The target was a DUF541 domain-containing protein, with the sequence: MERDTEFAVSREGTTLVTLHEGSDTTARDEATAELTETLERLTDEGTIADWTVDGAEVYEHPAGPFDPYTITVGFAVTVTVTADDADRAVEIGANAIDDALERAEVESISYTTSPAASAS

The starting binder was a nanobody (VHH), with the sequence: QVQLQESGGGLVQPGSSLRLSCAASGFTFTDLRMHWVRQAPGKGPEWVSSIRGRRGRANYATSVKGRFSISRDNPSKTLYLQMNSLRPEDSAVYYCARTASKSNFGRNSGLGYRGQGTQVTVSS

Computed backbone of the complex, before any changes:
């Protein structure tokens, strides 16, 4: 009888959010809210298990009154996978995270760490 | 087909109020952030205000904060701008707008859709 193990697989990274706002503070807050709402929806659907949002920074200020902000927003996303070892879990989980974010139209992703798995 | 139609502009005296409306059709209004933009004669366009679709959170350009109020009625697919304490420098054609895409992620930020505009003239 062979028993698979449940792993939590996480990826950390950043995305860009581009939006019109009246101030640095409002732009960072709205960019954070944009990603938070997206990740909440993915969690509600059961697509991801957990998430954090952190590190909203102005990437590009408006050059004029019609131009938008571009904000870098940091995140971590966790999925749960079943695999017979951690290396397999990392492969499966990393792909699941990529697919989830792509389907949610989260673009301009830059992952900041290698995917990490831990037995649960 | 995306359509946006602004109305409610006019000629008013300084200190007056006006309420602009924007009728939207051809897209899922409820999910999208909506914007007001204005363009004065001889000037480039200026972003005025935005409002989120689901939670209704409003944001404003510094030049209008405290005087203007954006709102939306999702069932009727209508966007509003209540303009109080109007000043001559508020004179412009006002447009409602949305992005070309449904998502704010990435670098694509164009307000690709807007209506024909409604003229606001504030003059003593």

The site combined a target strand (Thr15 to Leu19), an acidic helix face (Glu30, Glu34, Glu37) and neighboring loops. The binder's CDR3 ran along the strand, arginines from CDR1 and CDR2 faced the helix, and framework residues covered target His20 and Phe66. Numbering is sequential along each chain and follows no antibody scheme. Every structure and binding effect described here was computed, not measured.

The first mutant, Asn104Gln, lengthened a CDR3 residue that lay against target Glu34 and shared a backbone hydrogen bond with target Thr18. As long as Asn104Gln was included, the binder was predicted to fall far short of the starting design. No reliable pose emerged, though the result suggests little room for a longer side chain between strand and helix.

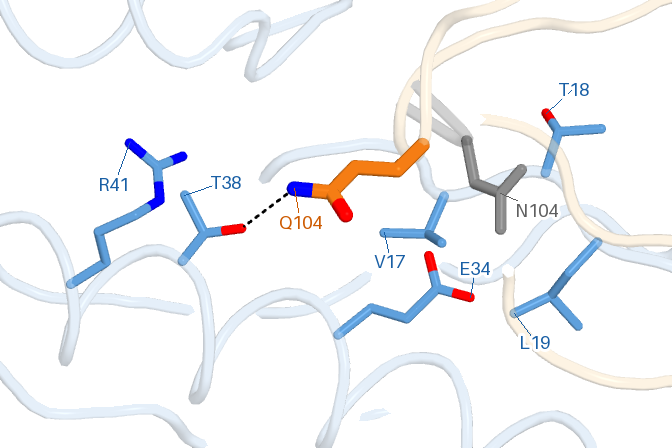
Asn104Gln near target Val17, Thr18 and Glu34, with the old side chain gray, the new one orange and target residues blue. Each close-up shows one of several predicted models, with close polar atoms joined by dashes; a bond that most other predictions lack is treated as absent in the text.

Ser103Gln replaced the neighboring serine, which hydrogen-bonded to the backbone of target Glu105. It yielded a binder expected to grip less firmly than the running best, still the starting design. The mutant could not be placed with confidence; glutamine may be too long to reproduce serine's close approach to the backbone.

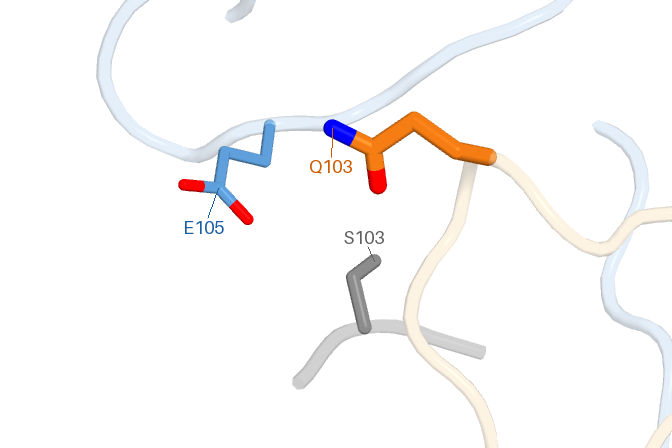
Ser103Gln, laid onto the earlier design's pose, beside target Glu105.

Arg33Gln/Phe105Asn changed two loops. Binder Arg33 formed salt bridges with target Glu21, Glu30 and Glu34, while binder Phe105 nestled among target residues including Val17, Leu35, Thr38 and Val106. With this pair, predicted binding went sharply down, and no dependable pose remained. Lost charge pairing and lost hydrophobic burial were both plausible causes, but their shares could not be separated.

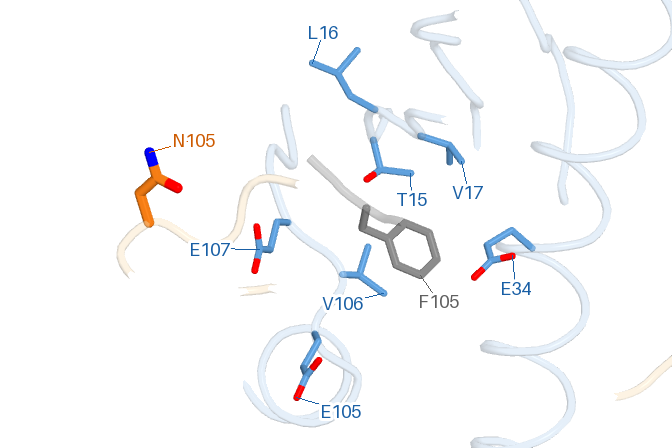
Phe105Asn, laid onto the earlier design's pose, among target Thr15, Val17, Glu34 and Val106.

Asn59Gln extended a CDR2 residue that touched target Glu21 and Thr26 and hydrogen-bonded to target Glu30. With it included, the binder was predicted to underperform the running best by a wide margin. Its placement was uncertain, but since the amide group was retained, the extra length was the likely difficulty.

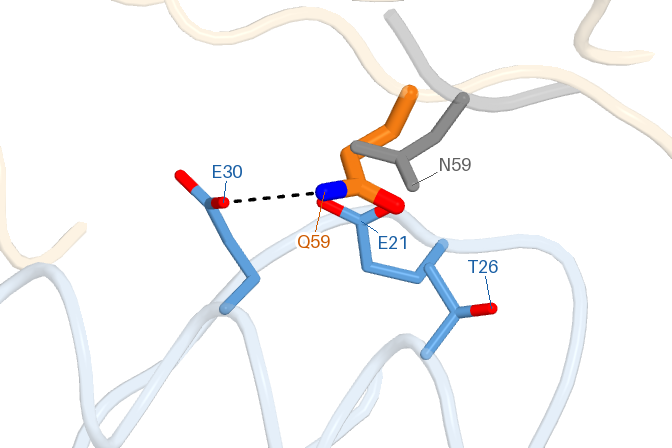
Asn59Gln beside target Glu21, Thr26 and Glu30.

Arg52Asp reversed the charge of a CDR2 residue that formed salt bridges with target Glu30 and Glu37. The resulting binder was computed to hold the target less firmly than the running best. No trustworthy structure was obtained, although a carboxylate would presumably be repelled by this acidic helix.

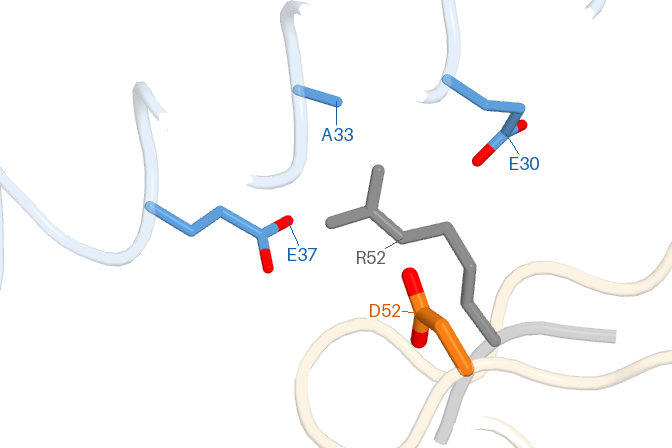
Arg52Asp facing target Glu30, Ala33 and Glu37.

Ser103Asp put an acid in place of the serine that bonded to the backbone of target Glu105. Here predicted binding dropped steeply, with no convincing pose. Aspartate cannot donate serine's hydrogen bond, and its charge near target Glu105 and Glu107 may explain why it cost more than glutamine.

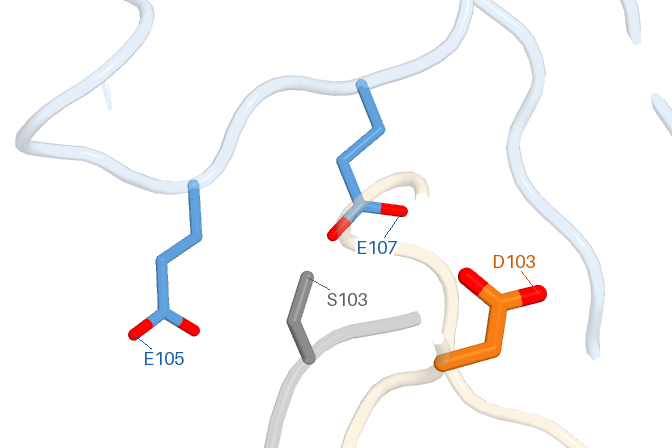
Ser103Asp, laid onto the earlier design's pose, near target Glu105 and Glu107.

Arg55Asn/Ser109Gly removed a CDR2 arginine paired with target Glu37 and Glu40, and a CDR3 serine resting on target Thr18. With both substitutions included, the binder was predicted to outbind the starting design, and it became the running best. The new residues only grazed the target, but binder Arg54 now paired with target Glu37, and binder Arg57 and Phe105 settled against target Glu30 and Glu105, respectively. The loops may have seated better, though neither substitution could be credited alone.

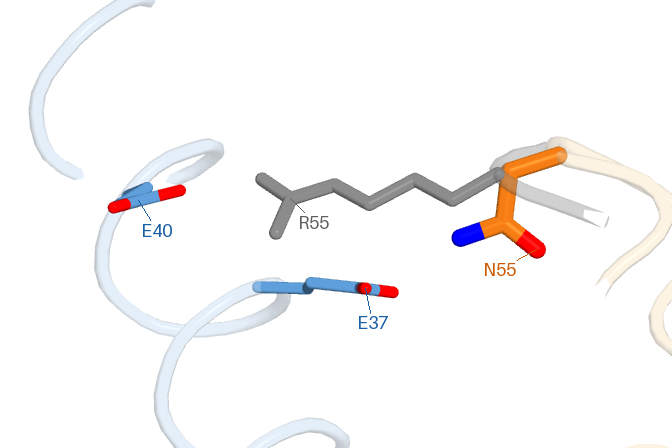
Arg55Asn beside target Glu37 and Glu40.

Arg107Tyr altered a CDR3 residue that now leaned on target Tyr59 and formed a salt bridge with target Glu60. It yielded a binder expected to grip far less firmly than the running best. Tyrosine hydrogen-bonded to Glu60 and touched target Thr70, but framework contacts with target Pro65 disappeared, as did the salt bridge from binder Arg54. A neutral ring was probably a poor substitute for the charge pair and may have shifted the binder.

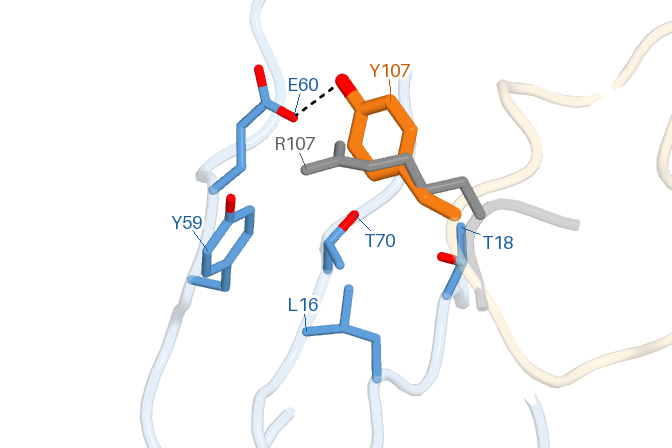
Arg107Tyr among target Leu16, Tyr59, Glu60 and Thr70.

Thr30Ser trimmed a CDR1 residue that had no consistent contact with the target. Predicted binding stayed about where it was, and the substitution was not kept. Serine likewise found no steady partner, which probably explains the indifference despite small contact changes elsewhere.

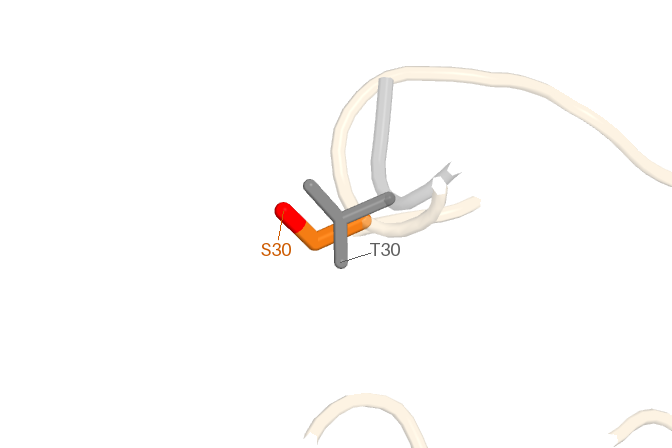
Thr30Ser, with no target residue close enough to be drawn.

Asn55Gly/Asn104Pro changed one asparagine that merely brushed target Glu37 and another whose backbone bonded to target Thr18. Carrying this pair, the binder was predicted to track the running best closely, and it was not adopted. Proline kept the backbone bond, presumably through its carbonyl, and fitted against target Val17 and Glu34, while glycine made no lasting contact. Binder Arg54 and Phe105 let go of target Glu37 and Glu107, respectively, so gains and losses may have cancelled.

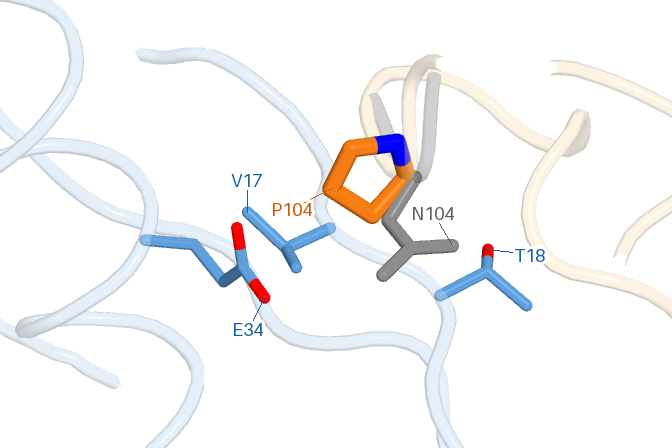
Asn104Pro beside target Val17, Thr18 and Glu34.

Leu32Tyr/Asn104Pro combined the same substitution beside target Thr18 with one at a CDR1 leucine lacking any steady target contact. This yielded a binder computed to grip more firmly, and it became the running best. Pro104 again met target Val17 and Glu34, binder Arg52 gained contact with that glutamate, and Tyr32 made no regular contact. The compact proline ring may have braced the loop where glutamine fitted badly. Proline was never tested alone, however, so an indirect contribution from Tyr32 remained possible.

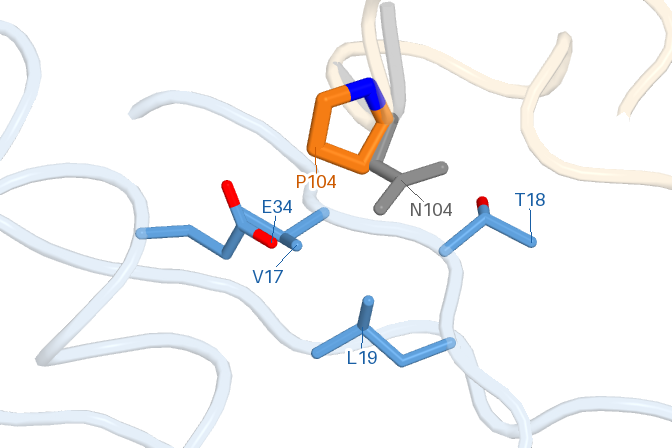
Asn104Pro among target Val17, Thr18, Leu19 and Glu34.

Phe105Val shrank the CDR3 side chain lodged among target Thr15, Val17, Glu34, Leu35, Thr38, Glu105 and Val106. Modelled binding fell a long way. Valine reached only Glu34 and Val106, and binder Ser103 lost its hold on target Glu105. A short, branched side chain apparently left the pocket underfilled and unsettled the adjoining loop.

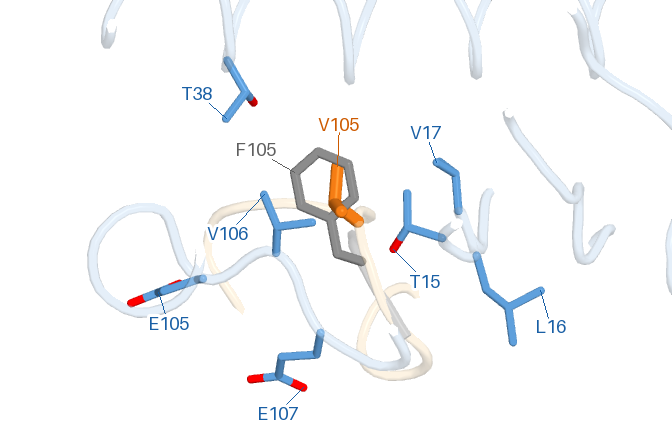
Phe105Val among target Thr15, Val17, Thr38 and Val106.

Leu111Tyr enlarged a CDR3 residue lying against target His20 and Phe66. With it included, the binder was expected to perform much like the running best, which stayed unchanged. Tyrosine preserved both contacts and added a hydrogen bond to His20. That bond may only have repaid the cost of taking the hydroxyl out of water.

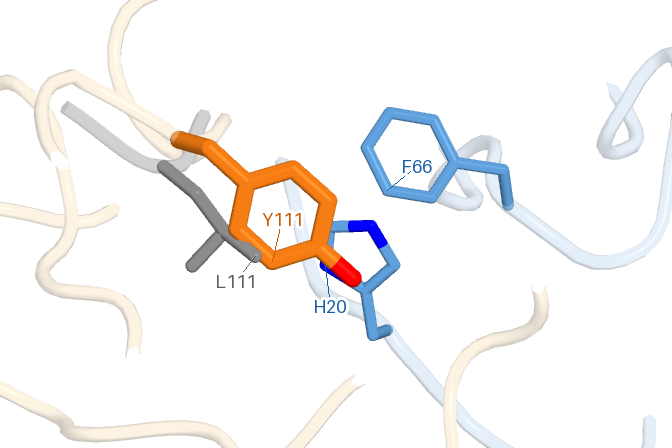
Leu111Tyr against target His20 and Phe66.

Asn59Leu removed an amide that, in the running best, touched and hydrogen-bonded to target Glu21. It gave a binder with a weaker predicted grip. Leucine rested on target Glu30 instead, and the framework contacts rearranged, with binder Trp47 losing its backbone bond to target Pro65. Together with the glutamine mutant, this suggested that the position needed both short reach and polarity.

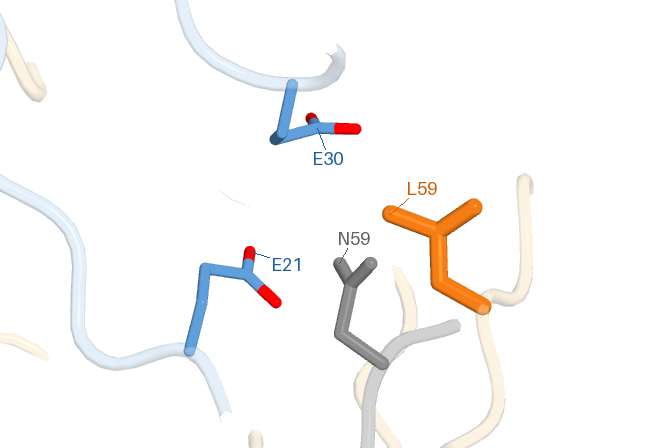
Asn59Leu near target Glu21 and Glu30.

Arg52Lys exchanged one cation for another at a position then bridging target Glu30, Glu34 and Glu37. Predicted binding went up, and the mutant became the running best. Lysine kept the salt bridges to Glu34 and Glu37, while binder Arg57 gained one to Glu37. Set beside the aspartate result, this implied that positive charge mattered and that a slimmer cation might fit better, although the contacts alone did not explain the gain.

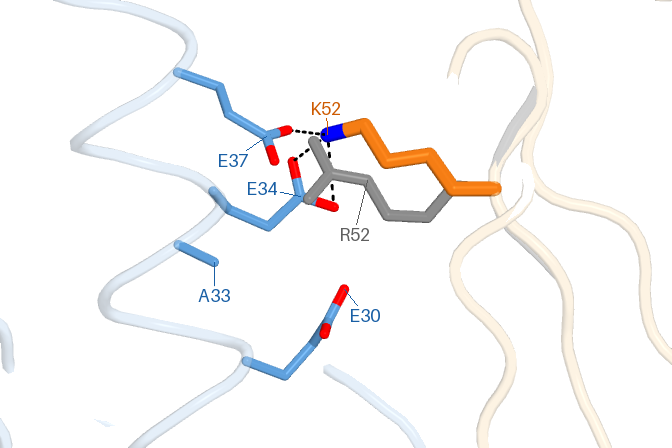
Arg52Lys facing target Glu30, Glu34 and Glu37.

Arg57Tyr replaced a CDR2 arginine that lay on target Glu30 and paired with both Glu30 and Glu37. As long as it was included, the binder was predicted to outbind the running best, so it was carried forward. Tyrosine stayed against Glu30 and hydrogen-bonded to target Glu21. Binder Lys52 picked up the salt bridge to Glu30, and binder Asn59 bonded to the backbone of target His20. The ring probably improved the fit while lysine covered the helix's charge.

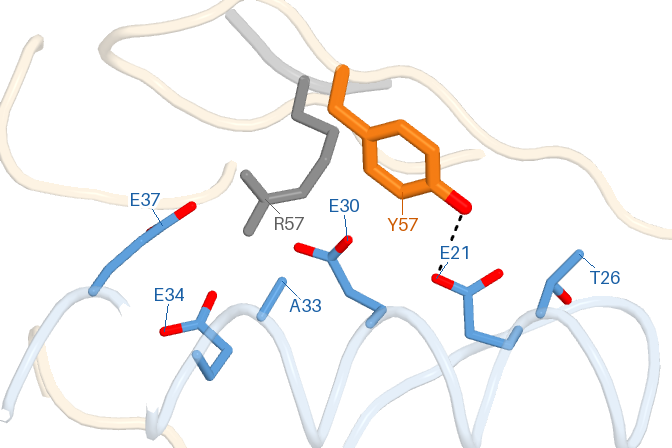
Arg57Tyr near target Glu21, Thr26, Glu30 and Glu37.

Phe105Leu put an aliphatic side chain in place of the ring that spanned the pocket between the target's strand, helix and Val106 loop. The binder it yielded was expected to grip less firmly than the running best. Leucine retained target Val17, Thr38, Glu105 and Val106 but missed Thr15, Glu34 and Leu35, and binder Ser103 again lost its hydrogen bond. Hydrophobicity alone seemed insufficient without the ring's size and shape.

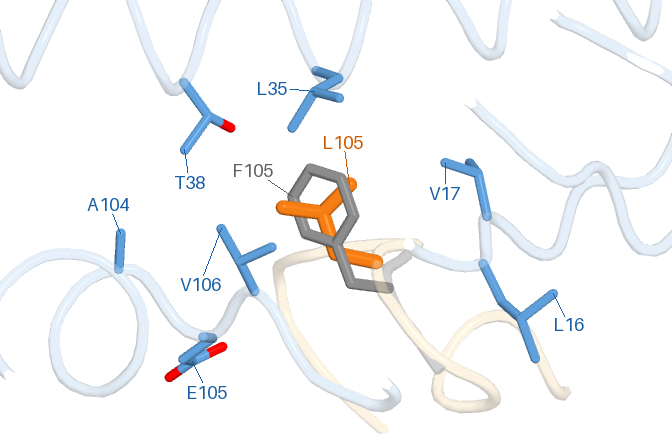
Phe105Leu among target Val17, Leu35, Thr38 and Val106.

Tyr57Arg/Arg107Tyr removed the tyrosine that engaged target Glu21 and Glu30, along with the arginine paired with target Glu60. Computed binding went down, and the pair was not kept. Arg57 regained its salt bridges to target Glu30 and Glu37, Tyr107 touched only target Leu16, and binder Asn59 lost its bond to target His20. Both substitutions probably contributed, since each incoming residue had been the poorer choice in an earlier single comparison.

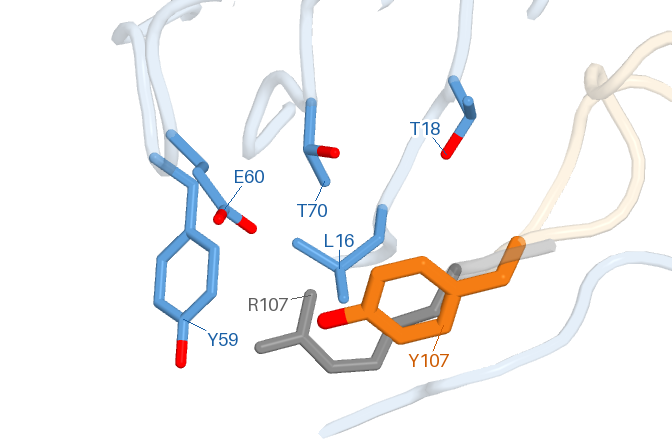
Arg107Tyr near target Leu16, Thr18, Tyr59 and Glu60.

The best design overall was Leu32Tyr/Arg52Lys/Arg55Asn/Arg57Tyr/Asn104Pro/Ser109Gly. It was predicted to bind far better than the start, with a confidently modelled interface, and had the sequence: QVQLQESGGGLVQPGSSLRLSCAASGFTFTDYRMHWVRQAPGKGPEWVSSIKGRNGYANYATSVKGRFSISRDNPSKTLYLQMNSLRPEDSAVYYCARTASKSPFGRNGGLGYRGQGTQVTVSS

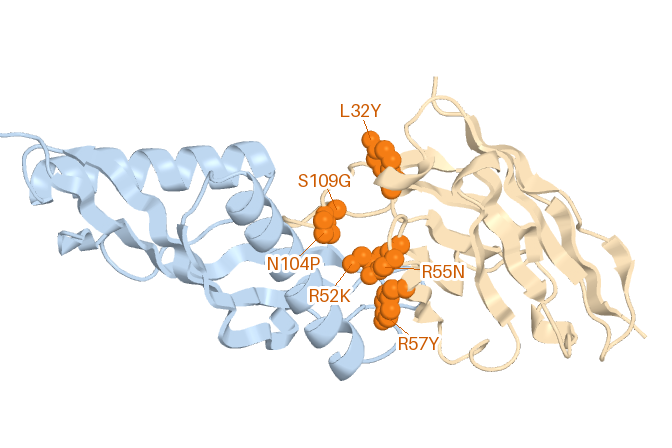
The whole final complex, with the target pale blue, the binder pale orange and the side chains that differ from the start as orange spheres.

Against this target, the predictions favored a CDR3 that paired its backbone, at positions 104 and 106, with target Thr18 and Leu16, and filled the adjacent hydrophobic pocket with Phe105. Around that anchor they preferred a small hydrogen-bond donor, serine, at 103, a compact proline or asparagine at 104, and arginine at 107 opposite target Glu60. Either leucine or tyrosine served at 111, beside the framework residues that covered target His20, Pro65 and Phe66.

On the acidic side, the predictions favored well-placed cations over sheer positive charge. Binder Arg33 and Lys52 met the helix glutamates, Tyr57 and Asn59 hydrogen-bonded to target Glu21, and the arginine at binder position 55 was dispensable. They disfavored a smaller side chain at binder position 105, acids at 52 or 103, glutamine's extra length at 59, 103 or 104, leucine at 59 and tyrosine at 107.